Student: A tyrosine sits on a helix of this transcriptional repressor, right beside an arginine. What does a minibinder need to suit such a site?

The target sequence: MSCHLPLLATLHAQGLRRTPQRTVIVEQLCHNRGHLTAERVFRLASRHLPALNIATVYRTLETLRAAQVVTAFVTPDGLTEYELRRPEVRHHHLRCRRCGGEWVLPGPPVERLRSQIVNAHQFHPDLDHLVLTGLCAKCAGGATPRSTQAG

The starting binder, 67 residues long: MIELIRLFMRGTREDDGESVEDDVRAFMRVNRARLRRLRPEVLRGLRRLARDDADARVFLRLFERSQ

Here is the predicted structure of the unmutated complex.
């Protein structure tokens, strides 16, 4: 809810005036979790502002992406989707493929990975939301005896 | 895609004084993958629209210079 004010400030810092059109657009990003296409944002915002021009939506989303406050990715169908970047809740995840459990991967190991990639390859990866799939301690041989441990 | 371009071009641009060129550039950035994939069809459609629409001529000029 309150996230739209910082987004409007970011737009203003990039030369885009605070307008009712842009306010409604950034509110849709804040109120709708997950990924949104520009066309979906346009449909949602048009409910509030029927005269809204889709060009305003494109300009707003691209300005936020260039300022790195939203991320953009291309679907297999060639559509660009946008999601708010939330640095203060930057969570990386470990997922067990056996039990489906999830755990938070703390930031320091991911920062070391980033540094190693930069040092070895001079490549600057975007490691903002990493999900690593593997086996948790229990499924890798923790609480249930394995044949080597029990027998 | 041509229908999305028509929708784009027929909206109002009064809300913050932006030029048609800036709006077209934003459209092309957002839709880069689709426009690249559909380039021949988009060029044909834009050439038809540009006969009767000055904004379509601006779009066509910018799109032809892109790649």

Tutor: We can compare each variant with the reference, the best design so far. All structures and binding effects here are computed predictions, not measurements.

Student: What does T12I do in the binder's first helix?

Tutor: It ranks about the same, so the start remains the reference. The starting design has no reliably modelled pose, and the new isoleucine only grazes target A55.

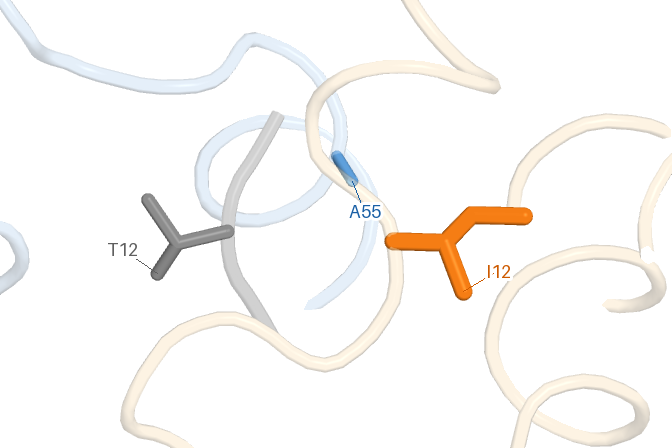
T12I near target A55, with the old side chain gray, the new one orange and target residues blue. Each close-up shows one of several predicted models, with close polar atoms joined by dashes; only those that persist from model to model count as bonds in the text.

Student: And T12V+D16P, which also changes the following loop?

Tutor: That is a large predicted gain, and it becomes the reference. The binder now has a defined pose, although V12 only brushes target A55 and R59, and P16 hardly reaches R59. Proline restricts the backbone and may help shape the loop, but this pair cannot tell us which mutation matters.

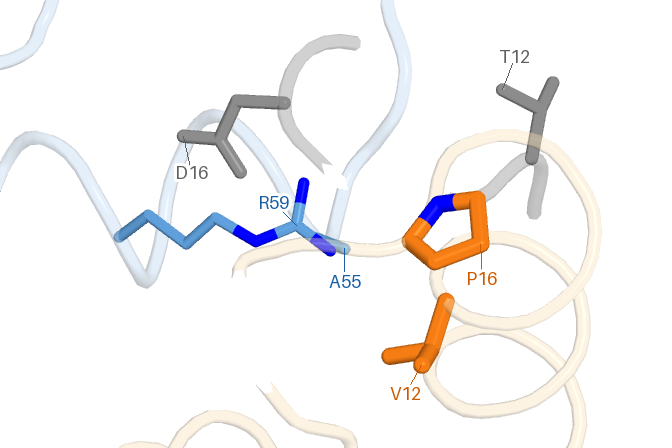
T12V+D16P with target A55 and R59.

Student: What about A26I, in the second helix?

Tutor: It ranks better and is carried forward with V12 and P16. Alanine rests against target E62, while isoleucine also reaches the tyrosine, target Y58. Covering more of that ring with a nonpolar side chain plausibly outweighs the contact that binder V30 loses with E62.

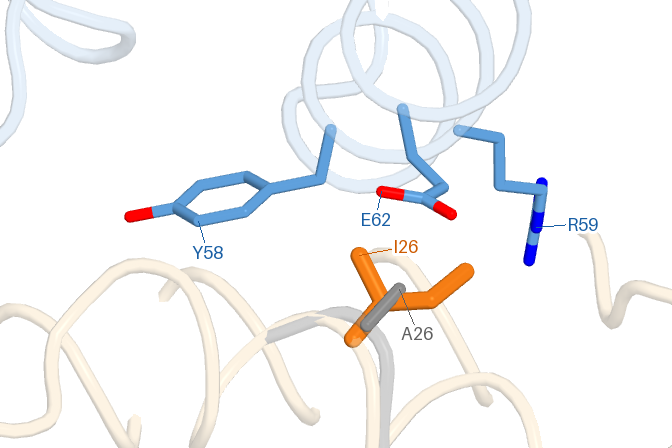
A26I with target Y58, R59 and E62.

Student: Next door, how does F27L fare?

Tutor: It is predicted to be harmless, and the reference stays. Leucine lies against target Y58 as phenylalanine does, and binder V30 regains target E62. An aromatic ring seems unnecessary here.

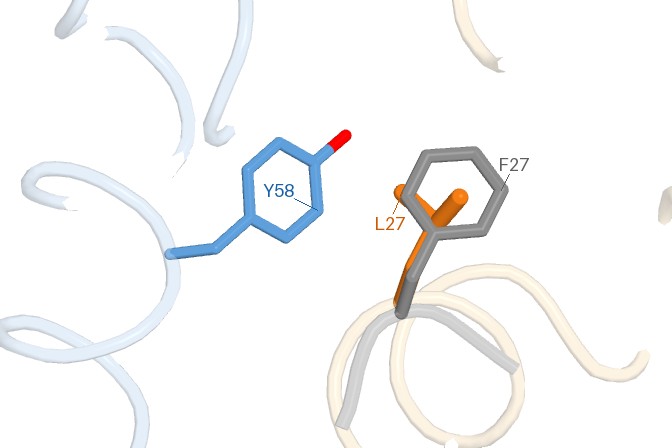
F27L with target Y58.

Student: Back in the first helix, what does V12Q do?

Tutor: It is expected to hurt. Valine's light contacts give way to a backbone hydrogen bond with target N53, and the pose shifts. Binder E14 and D15 engage target Q21 and R17, but the backbone hydrogen bonds from binder G11 to target N53 and from binder D15 to target R59 disappear. The new polar contacts apparently do not compensate.

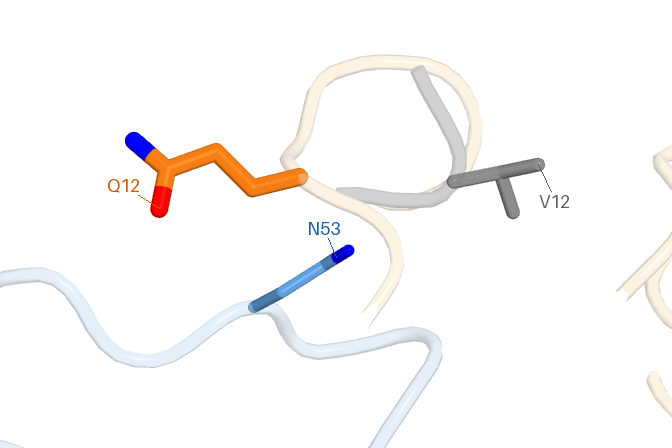
V12Q with target N53.

Student: And V12Y+V24L, one mutation in each of those helices?

Tutor: The pair ranks worse. Binder Y12 hydrogen-bonds to target Q21 and, through its backbone, N53. The pose shifts again, adding salt bridges to target R17 and R22 while giving up the same G11 and D15 backbone bonds. Binder position 24 has no lasting contact either way. The resemblance to V12Q points to the tyrosine, without clearing the leucine.

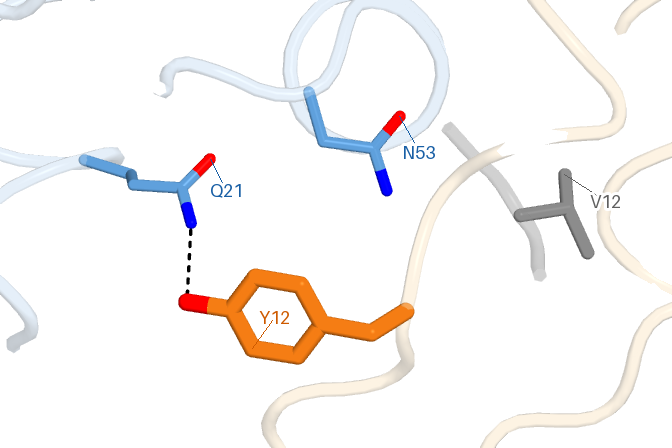
V12Y with target Q21 and N53.

Student: What happens with D23W in the second helix?

Tutor: A predicted loss. Aspartate forms a salt bridge with target R59, whereas tryptophan leans on A55 and R59 without offering a charge. Binder E18 takes up a bridge to that arginine, but binder D15 loses its bond to it, and binder L7 leaves target F42. A small acid seems to suit this spot better than a bulky ring.

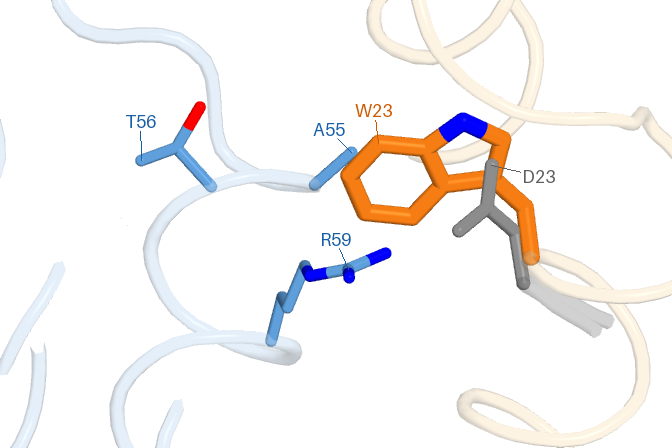
D23W with target A55, T56 and R59.

Student: How about D15E+N31Y, in the loop and second helix?

Tutor: It ranks far worse, with no dependable pose left. In the reference, the D15 backbone bonds to target R59, and N31 hydrogen-bonds to target Y58. Larger side chains could disturb either arrangement, but there are no new contacts to show which.

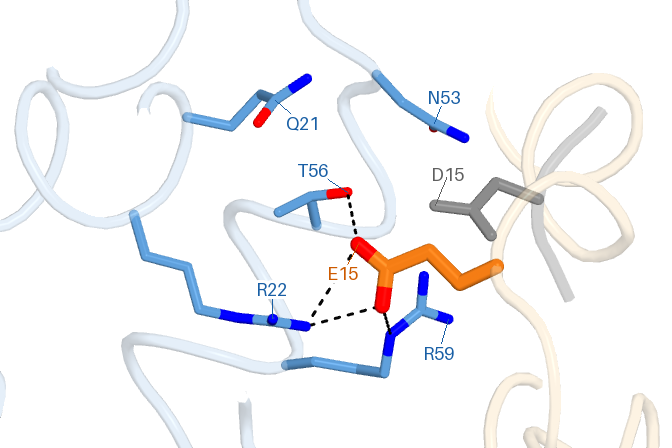
D15E with target Q21, R22, N53, T56 and R59.

Student: What does V30Q+R34T do, further along the second helix?

Tutor: It is predicted to be harmful. Glutamine keeps valine's contact with target Y58 and adds a hydrogen bond to target Y82, but loses the backbone bond to target T80. Threonine gives up arginine's salt bridge with target E39 and scarcely reaches target L79. Either mutation could be responsible.

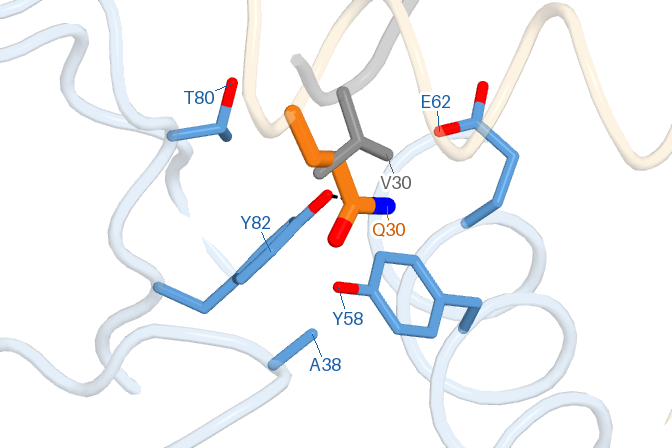
V30Q with target A38, Y58, E62, T80 and Y82.

Student: And L4F+N31L, across the two helices?

Tutor: That brings a large predicted loss. Binder position 4 moves from target E39 to I54 and Y58, while L31 cannot make asparagine's hydrogen bond and only skims Y58. Both variants replacing N31 fall a long way, which suggests that bond matters, though neither changes N31 alone.

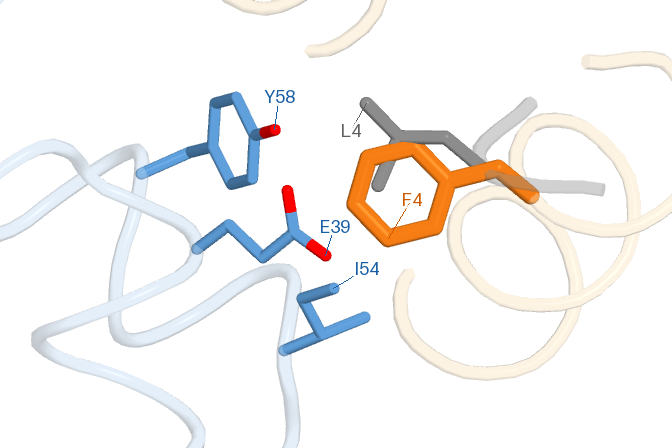
L4F with target E39, I54 and Y58.

Student: What about R34A+R37M, late in the second helix?

Tutor: The ranking is essentially unchanged, so the reference keeps both arginines. Alanine loses target E39 and L79 but forms a backbone-to-backbone hydrogen bond with target G78. Methionine rests against target D77 instead of bonding to its backbone. The new contacts may offset the old, so the salt bridge looks dispensable in this combination.

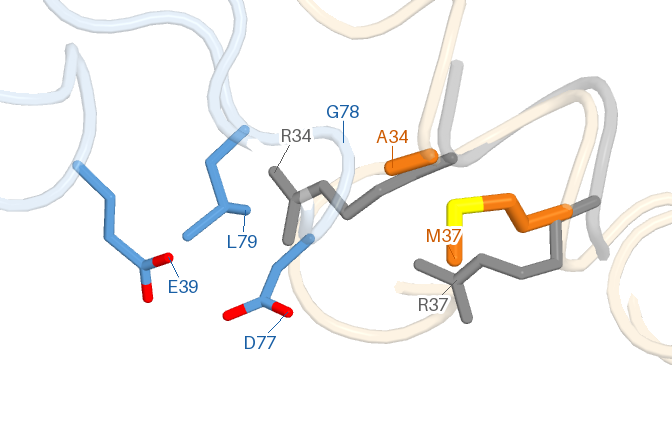
R34A+R37M with target E39, D77, G78 and L79.

Student: Where the first helix meets the loop, how does E14R+D15Q fare?

Tutor: It ranks worse. Binder E14 loses its faint touch on target N53 and D15 its backbone bond to target R59, and neither replacement holds a contact. Binder E18 gains a salt bridge to R59, apparently too little to compensate. Removing two acids and adding a base may be unfavorable near the target's arginines.

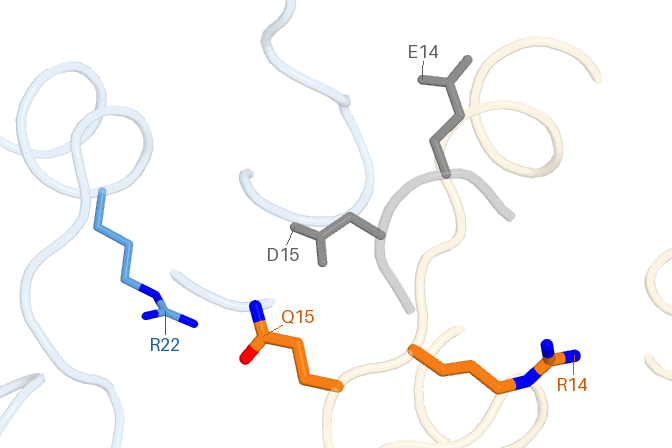
E14R+D15Q with target R22.

Student: What does F8L do in the first helix?

Tutor: This mutation is expected to hurt. Phenylalanine spans target I54, A55 and Y58, while leucine misses Y58. The pose shifts, with binder D15 turning to target R17 and R22, binder L7 leaving target I54, and the G11 and D15 backbone bonds breaking. Unlike position 27, this one seems to need the ring's reach.

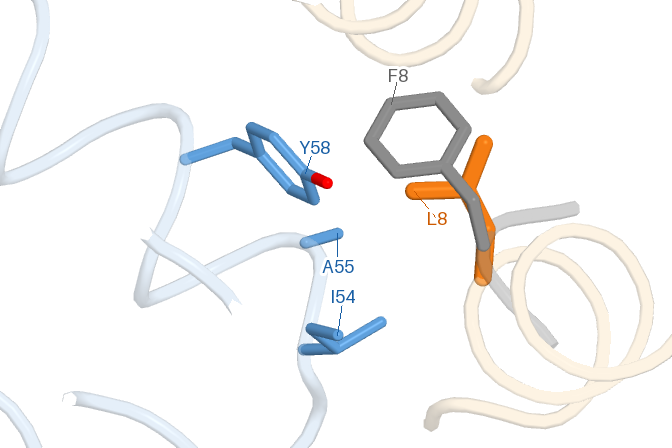
F8L with target I54, A55 and Y58.

Student: And L4M, a turn earlier?

Tutor: It is predicted to be neutral and is not kept. Methionine preserves leucine's contact with target E39 and adds I54, so touching more of the target does not necessarily improve a design.

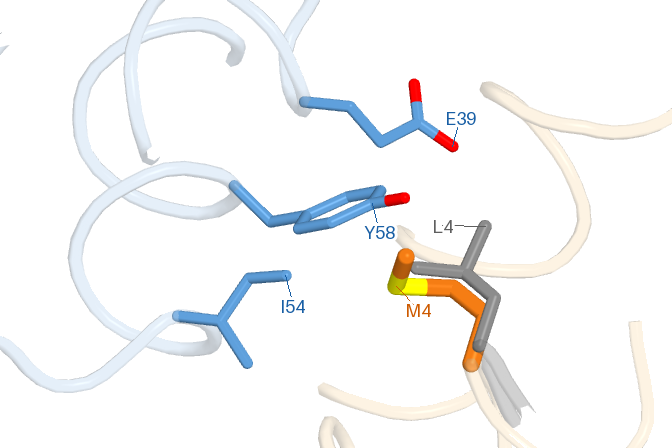
L4M with target E39, I54 and Y58.

Student: How about L7Q+P16D, in the first helix and loop?

Tutor: Together they give a predicted loss. Leucine nestles against target F42 and I54, a nonpolar patch that glutamine hardly meets. Binder D16 trades proline's slight contact with target R59 for salt bridges to target R17 and R22, and the D15 backbone bond goes. Poorer packing and a looser loop could both contribute.

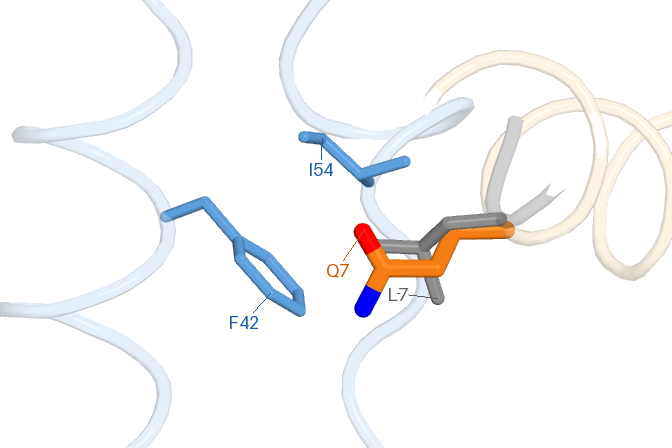
L7Q with target F42 and I54.

Student: And P16D+R34H, in the loop and second helix?

Tutor: That variant ranks worse. Here binder D16 finds no stable partner, and H34 keeps target L79 but lacks the bridge to target E39. The bond from binder D15 to target R59 vanishes in both P16D variants, consistent with proline organizing the loop, although each carries another mutation.

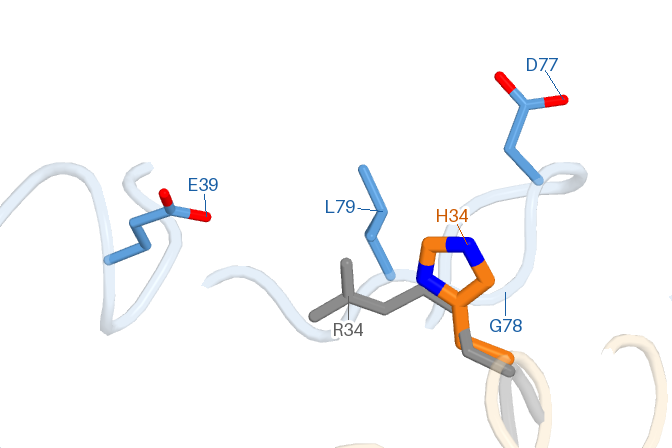
R34H with target E39, D77, G78 and L79.

Student: Which design ranks best overall?

Tutor: T12V+D16P+A26I, which ranks far better than the start and has a confidently predicted interface.

Its sequence: MIELIRLFMRGVREDPGESVEDDVRIFMRVNRARLRRLRPEVLRGLRRLARDDADARVFLRLFERSQ

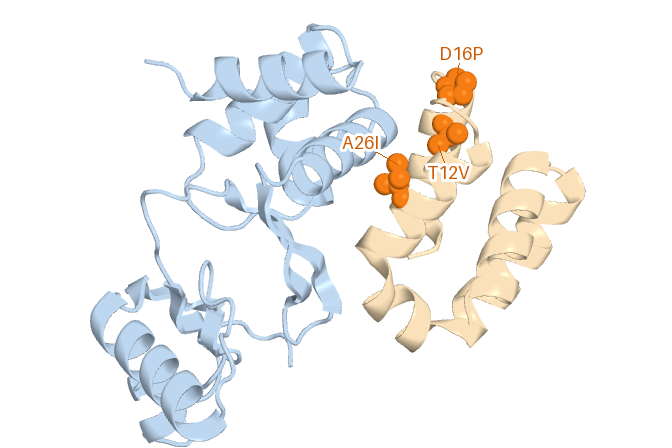
The whole final complex, with the target pale blue, the binder pale orange and side chains that differ from the start as orange spheres.

Student: So what does this target want from a binder?

Tutor: The predictions favor surrounding target Y58 with nonpolar binder side chains: an aromatic F8, isoleucine rather than alanine at 26, phenylalanine or leucine at 27, and V30, with N31 supplying a hydrogen bond. Binder L7 covers target F42 and I54, while position 4 accepts leucine or methionine.

Around that core, they favor binder D23 pairing with target R59, and valine at 12 together with proline at 16, alongside backbone bonds from binder G11 and D15 to target N53 and R59. Binder R29 pairs with target E62, though no variant tests it, and binder R34 and R37 can be replaced together by alanine and methionine.

They disfavor glutamine at 12, leucine at 8 and tryptophan at 23. Paired mutations also argue, less directly, against tyrosine at 12, a polar residue at 7, or replacing D15, P16 or N31. Be wary of new salt bridges to target R17 or R22: every variant that makes them loses the loop's backbone bond to target R59 and ranks worse.